# A nanobody against PII uridylyl-transferase

The binder covered a surface of the Pasteurellaceae PII uridylyl-transferase where a helix lies beside the edge of a β-sheet. The helix presented leucines flanked by charged side chains, while the edge strand offered backbone groups for hydrogen bonding.

Target sequence: MRFLNLDKTDQTEMELFALDRAGLLADVSAVFCELELNLCNAKITTIGEKAEDFFILTNKEDRALNEMERKALLERLLHILN

Starting nanobody: QVQLVESGGGLVQAGGSLRLSCAASGRISSTYLFGWFRQAPGKEREFVAAIFWSDDSAYYADSVKGRFTISRDNAKNTVYLQMNSLKPEDTAVYYCAALDISSTSLYFGRWDYWGQGTQVTVSS

Here is the predicted structure of the unmutated complex.
Amino acid sequence: MRFLNLDKTDQTEMELFALDRAGLLADVSAVFCELELNLCNAKITTIGEKAEDFFILTNKEDRALNEMERKALLERLLHILN
Amino acid sequence: QVQLVESGGGLVQAGGSLRLSCAASGRISSTYLFGWFRQAPGKEREFVAAIFWSDDSAYYADSVKGRFTISRDNAKNTVYLQMNSLKPEDTAVYYCAALDISSTSLYFGRWDYWGQGTQVTVSS
């Protein structure tokens, strides 16, 4: 589901669907910091036991994430969400 | 469009081994992340393992780490799950899934393509 009316030419949208837990957002935010990503906007939603979060990100050049940056982000999220 | 077909499931005794295969067809590129999920009766589907097609980087759920190994064969467009030291708790339908990371939008936790599943039953 997409609910944002943002300019998408130079940003990366990320939807996170995972089991909600204590420290989830802190862990996700730490990944953004480690990878030098800017969090431009976020919508945090919990439905039952599931987190359905939405993030708008840019890289350190304030542009959309390139392929290597997207891969690195997914690798780190796989590690912390399991 | 990508299609995924699992095979290799079956009945095995606790302590045994089984190897699942996921044959992928369609347009596969180095930008794909492949994964295995499982769902036991009455439980939520859960992540088991994932592998990046580009460089074989692999990731595992804590419950299977050290017992399961995910791998791929580029020539056969196939992803494998080697399951060792099986326990009754591993009994589930196992699903192969794929996610294309080349998009400017990322969807973590929701994967683009899913197989039909293969049953694994571990008896005591």

Residues are numbered sequentially along each chain, without an antibody numbering scheme. All structures and binding outcomes here were predicted by computation, and none was measured.

In the starting model, the nanobody's CDR3 loop ran from the target's helix, near Arg70 and Leu74, onto its strand from Glu13 to Phe17. CDR2 lay against target Lys71, Glu75 and Leu78, and framework residues reached target Lys50, Leu78 and Asn82. Each round made one or two swaps in the running best and was compared with it.

Round 1. Ser105Leu, in CDR3, left computed binding about the same. The serine had only grazed the target's Glu13, and the leucine found no consistent contact. A larger hydrophobic side chain offers little unless it settles against something, which may explain the lack of effect. The starting design remained the running best.

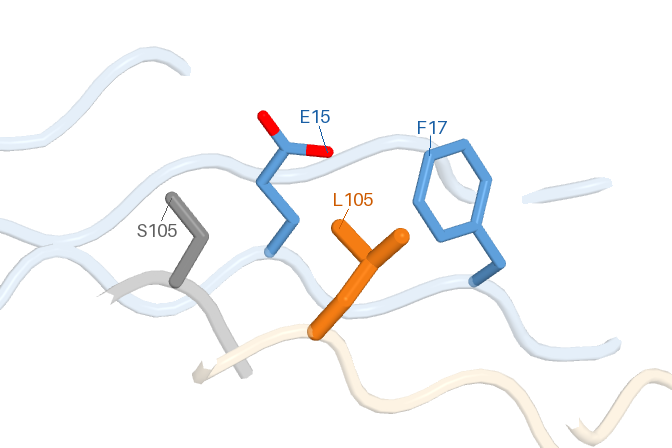
Ser105Leu near target Glu15 and Phe17, with the old binder laid onto the new pose, the old side chain in gray, the new one in orange and target residues in blue. Here and below, any dashes link polar atoms that lie close in one sampled model; the discussion ignores those that don't recur across predictions.

Round 2. Ser102Gly and Phe108Trp, both in CDR3, together made no real difference to computed binding. Ser102 had formed a backbone hydrogen bond to target Arg70, whereas glycine only brushed Glu67 and Arg70. Trp108 kept the phenylalanine's backbone bonds to target Glu15 and Phe17 and its packing on Leu16, Leu78 and Leu81, but lost Leu74 and Leu77. Elsewhere, binder Ala50 gained contact with target Leu78, and binder Leu106 with target Leu73. Gains and losses may have cancelled, and neither swap was kept.

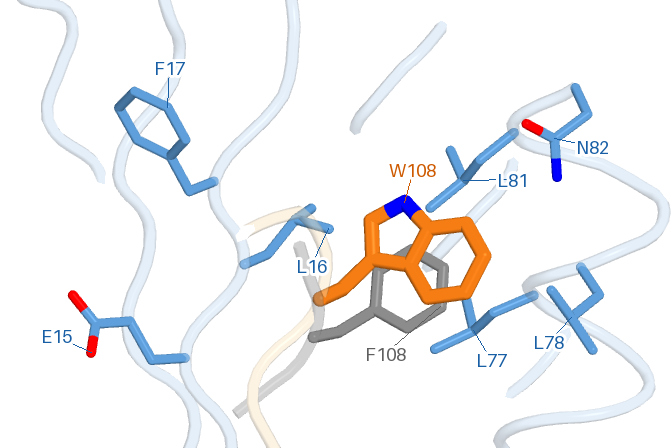
Phe108Trp with target Glu15, Leu16, Phe17, Leu77, Leu78, Leu81 and Asn82.

Round 3. With Ala50Val in CDR2 and Phe108Asn in CDR3, computed binding went down. Binder Ala50 had sat at the fringe of target Leu78, and Phe108 had lain among the target's leucines. The variant could not be placed reliably, so its contacts were unknown. Valine may have crowded the helix, or a polar amide may have suited the leucines poorly, but the two effects could not be separated. Both swaps were dropped.

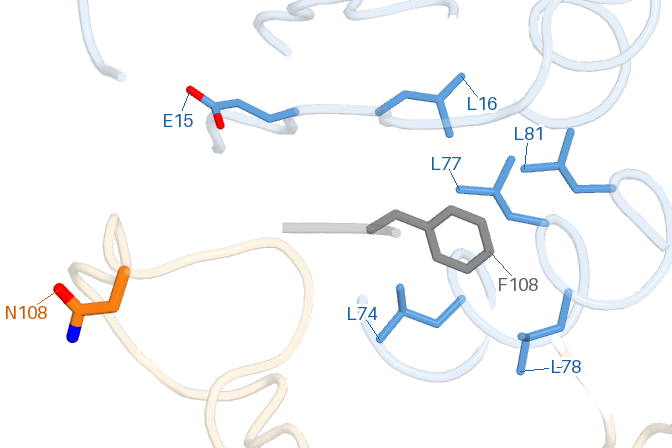
Phe108Asn, with the variant laid onto the earlier design's pose, beside target Glu15, Leu16, Leu74, Leu77, Leu78 and Leu81.

Round 4. Phe52Leu in CDR2, paired with Thr104Val in CDR3, lowered computed binding. Binder Phe52 had rested on target Lys71, while Thr104 had lightly touched target Gln11, Thr12 and Glu13. No trustworthy pose emerged for the variant. One swap removed a flat ring from the lysine's hydrocarbon stem and the other removed a hydroxyl beside polar residues, so either could have been responsible. The starting design stayed in place.

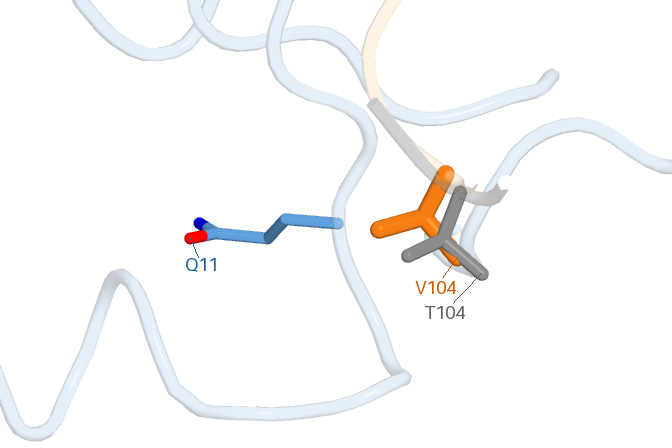
Thr104Val beside target Gln11.

Round 5. Phe108Thr, in CDR3, held computed binding roughly level. Of the phenylalanine's contacts, threonine retained only the backbone bond to target Phe17 and packing on Leu81, while binder Leu106 picked up target Leu74. The contacts did not readily explain why so much could be lost at so little cost, though Leu106 may have compensated. The ring appeared dispensable in this design, but the swap was not adopted.

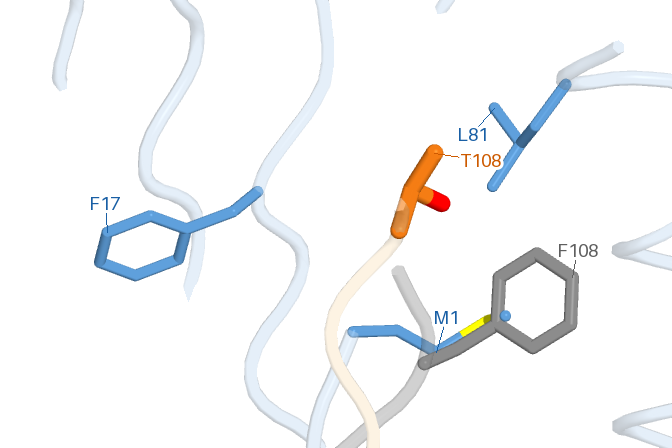
Phe108Thr, with the old binder laid onto the new pose, near target Met1, Phe17 and Leu81.

Round 6. Ile101Tyr, in CDR3, sent computed binding up sharply. Like isoleucine, tyrosine made a backbone hydrogen bond to target Arg70 and packed on Lys71 and Leu74. The new contacts appeared in CDR2, where binder Ala50 met target Leu78 and binder Phe52 spread onto Leu74 and Leu78. A flat ring with a polar tip suits a patch where leucine meets long charged side chains, and it may have helped the neighboring loop settle on the helix. This design became the running best.

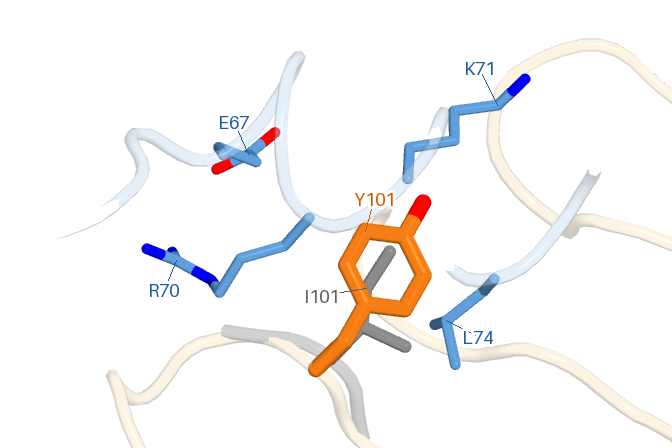
Ile101Tyr with target Glu67, Arg70, Lys71 and Leu74.

Round 7. Computed binding fell with Ser102Asn in CDR3. The serine's backbone bond to target Arg70 gave way to asparagine packing on Glu67. Binder Ser105 gained a hydrogen bond to target Glu13, and binder Glu44 packed on target Lys50, but binder Thr104 lost its backbone pairing with Glu13. In this setting the new contacts apparently did not repay the lost backbone bonds, and the swap was set aside.

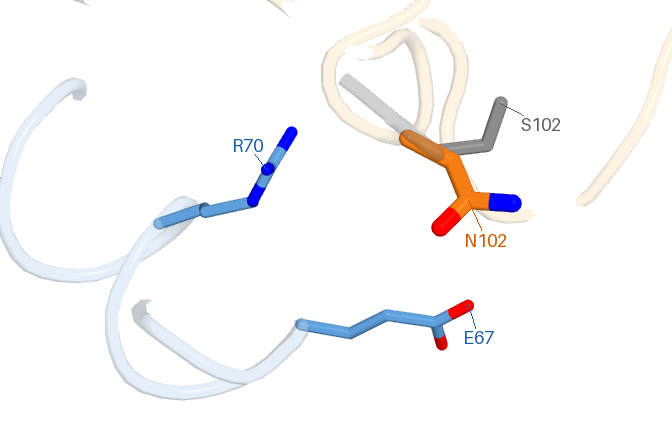
Ser102Asn with target Glu67 and Arg70.

Round 8. Tyr101Trp, in CDR3, brought computed binding down steeply. Tryptophan preserved the tyrosine's contacts with target Arg70, Lys71 and Leu74 and added packing on Glu67, while binder Phe108 lost touch with Leu74. Those changes seemed too small to account for the drop. The bulkier ring may have fitted less well between loop and helix. Tyr101 stayed.

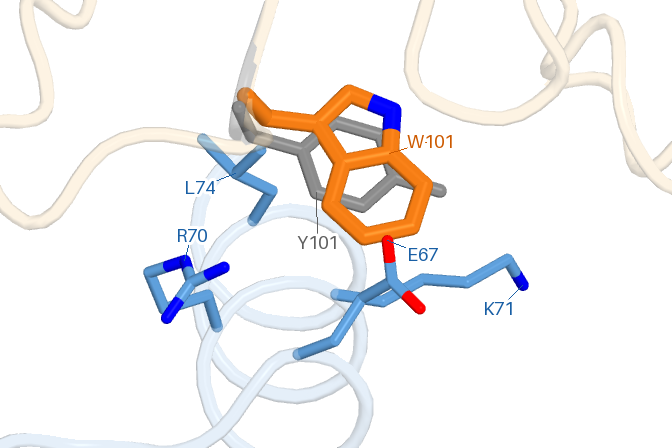
Tyr101Trp with target Glu67, Arg70, Lys71 and Leu74.

Round 9. Phe52Tyr and Tyr59Trp, both in CDR2, produced a large fall in computed binding. Binder Phe52 had covered target Lys71, Leu74, Glu75 and Leu78, and Tyr59 had hydrogen-bonded to Glu75 while packing on it and on Leu78. The variant's placement was too uncertain to read. An added hydroxyl at 52 could have been buried against leucines, and tryptophan at 59 lacked the hydroxyl suited to the glutamate. Neither swap was tested alone, and both were discarded.

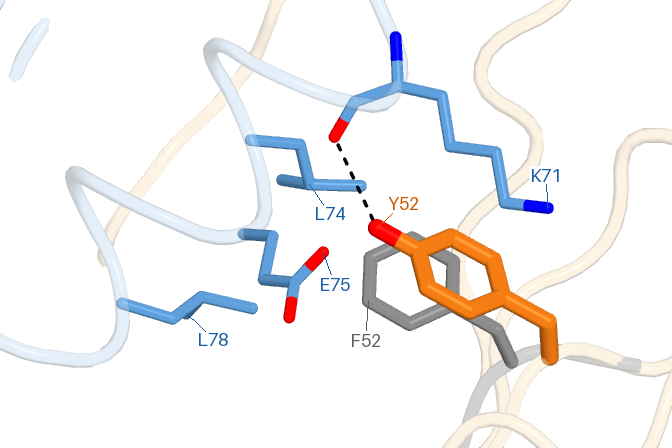
Phe52Tyr with target Lys71, Leu74, Glu75 and Leu78.

Round 10. Under Tyr101Asp, in CDR3, computed binding dropped far below the running best. The tyrosine had lain on target Lys71 and Leu74, and the aspartate variant had no dependable pose. Although target Arg70 and Lys71 might seem to invite an acid, a short carboxylate would cover little hydrocarbon and would sit near Glu67. The tyrosine was retained.

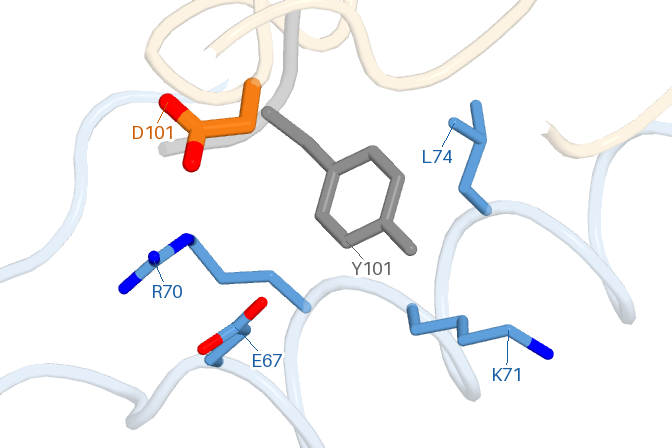
Tyr101Asp with target Glu67, Arg70, Lys71 and Leu74.

Round 11. Tyr101Leu, in CDR3, also took computed binding down a long way. Leucine kept the backbone bond to target Arg70 and packing on Leu74, but lost Lys71. Binder Thr31 came away from target Glu67, and binder Leu33 and Ala50 from target Leu78. As with the original isoleucine, an aliphatic side chain seemed less able than tyrosine to seat the other loops. The running best was unchanged.

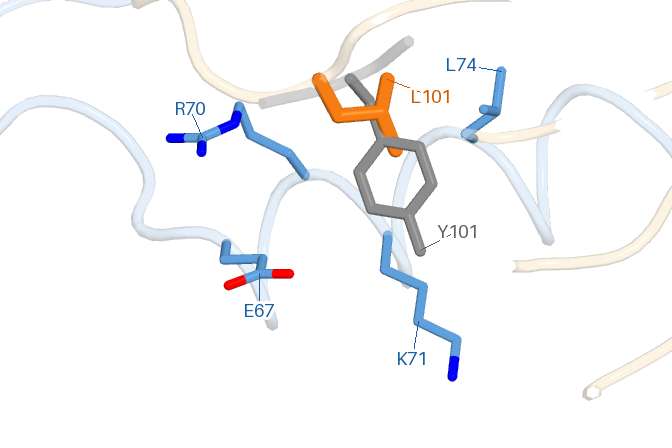
Tyr101Leu with target Glu67, Arg70, Lys71 and Leu74.

Round 12. Phe108Pro, in CDR3, reduced computed binding. Proline packed only on target Leu77 and lost the backbone bonds to both Glu15 and Phe17, although binder Leu106 gained target Leu73. Proline has no backbone NH to donate and constrains the loop. Since threonine had kept the Phe17 bond and been tolerated, albeit in the starting design, lost strand pairing was a likelier cause than the missing ring. Phe108 was kept.

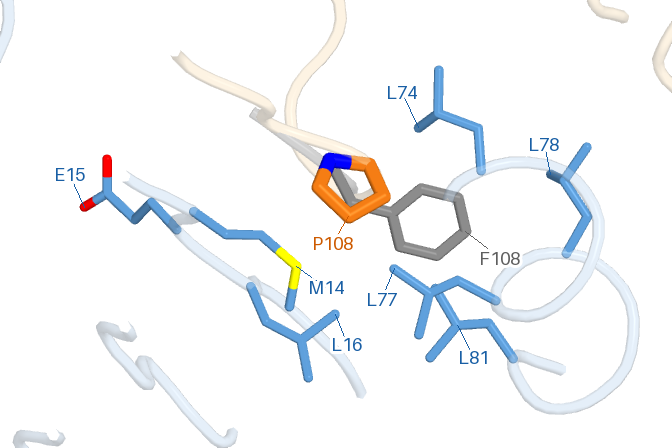
Phe108Pro with target Met14, Glu15, Leu16, Leu74, Leu77, Leu78 and Leu81.

Round 13. With Tyr101Glu in CDR3, computed binding went down heavily. No reliable model showed what replaced the tyrosine's contacts with target Arg70, Lys71 and Leu74. Glutamate's extra reach did not rescue what aspartate had lost, suggesting that this site favored a well-fitted ring over a complementary charge. The swap was not carried forward.

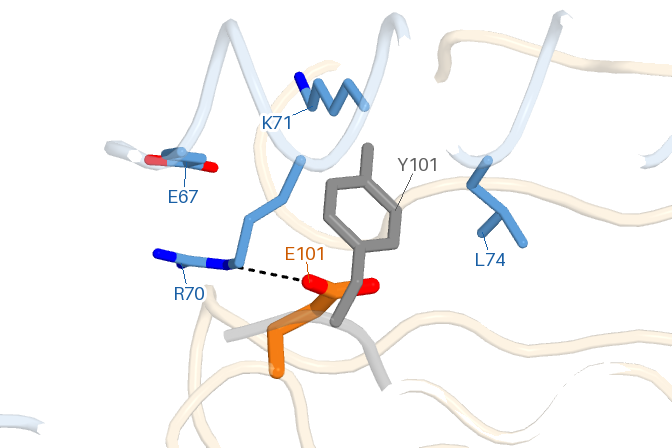
Tyr101Glu with target Glu67, Arg70, Lys71 and Leu74.

Round 14. Tyr107Lys, in CDR3, raised computed binding. The tyrosine had packed on target Glu15, whereas lysine only skimmed Glu15, Phe17 and Leu74. Binder Leu106 gained packing on target Thr12, and binder Phe108 lost Leu74. These contacts did not explain the gain. A positive charge near the acidic strand may have helped, though the lysine formed no salt bridge. Lys107 joined Tyr101 in the running best.

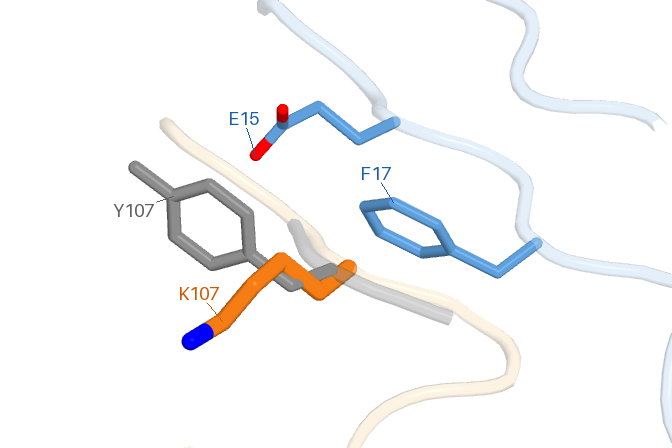
Tyr107Lys with target Glu15 and Phe17.

Round 15. Leu33Trp, in CDR1, cut computed binding substantially. The leucine had packed on target Leu78, and tryptophan reached both Leu74 and Leu78. However, binder Phe52 lost both of those leucines, and binder Leu99 lost Leu74. The large ring seemed to displace its neighbors from surface they already covered, and Leu33 was retained.

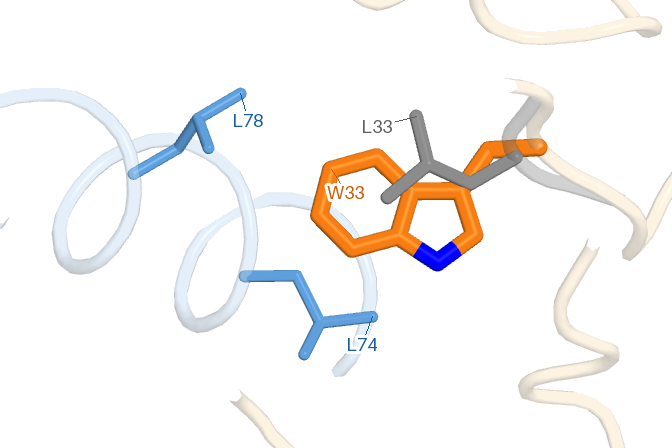
Leu33Trp with target Leu74 and Leu78.

Round 16. Ser102Asn and Ser105Leu, combined in CDR3, moved computed binding up. Asn102 gave up the serine's backbone bond to target Arg70 but now hydrogen-bonded to Glu67 as well as packing on it. Leu105 lay along target Glu13, Met14 and Glu15, where serine had merely grazed Glu13. Binder Tyr101 added packing on target Arg70, and binder Leu106 and Phe108 gained Leu74, while binder Leu99 lost Leu74 and Thr104 lost its backbone pairing with Glu13. Neither swap had helped alone in earlier designs, so the gain may have depended on their combination or on the changes already adopted. Both were kept.

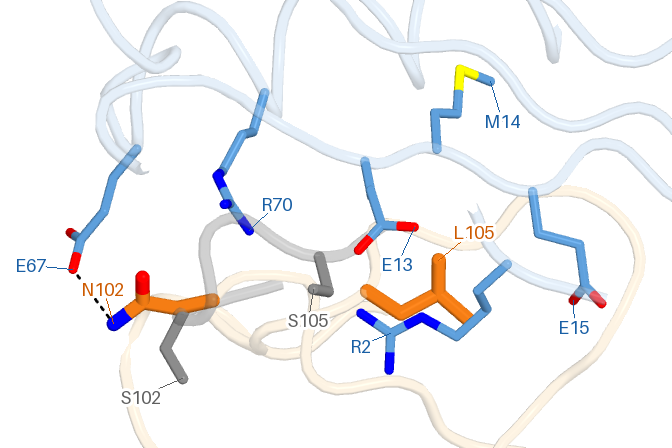
Ser102Asn and Ser105Leu with target Arg2, Glu13, Met14, Glu15, Glu67 and Arg70.

The best design overall carried Ile101Tyr, Ser102Asn, Ser105Leu and Tyr107Lys, all in CDR3. Its computed binding was far above that of the start, and its interface was modelled with confidence.

Final nanobody: QVQLVESGGGLVQAGGSLRLSCAASGRISSTYLFGWFRQAPGKEREFVAAIFWSDDSAYYADSVKGRFTISRDNAKNTVYLQMNSLKPEDTAVYYCAALDYNSTLLKFGRWDYWGQGTQVTVSS

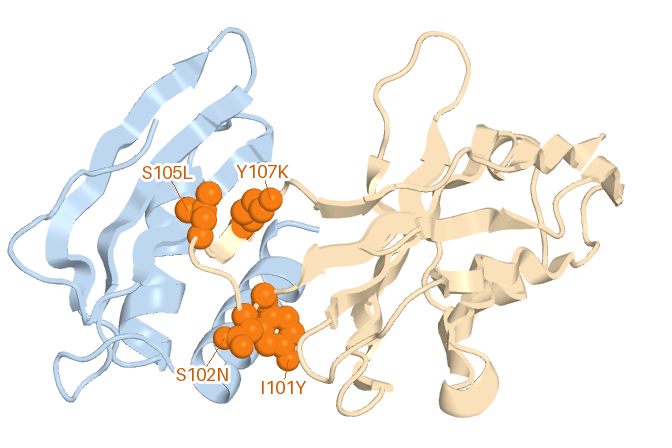
The final complex, with the target in pale blue, the binder in pale orange and side chains that differ from the start as orange spheres.

The predictions favored a binder that covered the target's helix and paired with its edge strand. On the helix, tyrosine was the clear preference at binder position 101, against target Arg70, Lys71 and Leu74. Binder Leu33, Phe47, Ala50, Phe52 and Tyr59 gathered around target Leu78, with Tyr59 also hydrogen-bonding to Glu75. Along the strand, binder Leu106 and Phe108 supplied backbone bonds to target Glu13, Glu15 and Phe17 and packed on nearby hydrophobic residues. Position 108 seemed to need a backbone free to pair more than it needed a ring.

At the margins, the predictions favored lysine at binder position 107, and Asn102 together with Leu105. Salt bridges from binder Glu44 to target Lys50, binder Asp55 to target Lys71, and binder Arg110 to target Glu15 and Glu52 framed the final interface, though none was tested by a swap. The predictions disfavored acidic, aliphatic or oversized residues at 101, tryptophan at 33 and proline at 108. They also gave reason for caution with binder Ala50, Phe52 and Tyr59, which were changed only in paired swaps that lowered computed binding.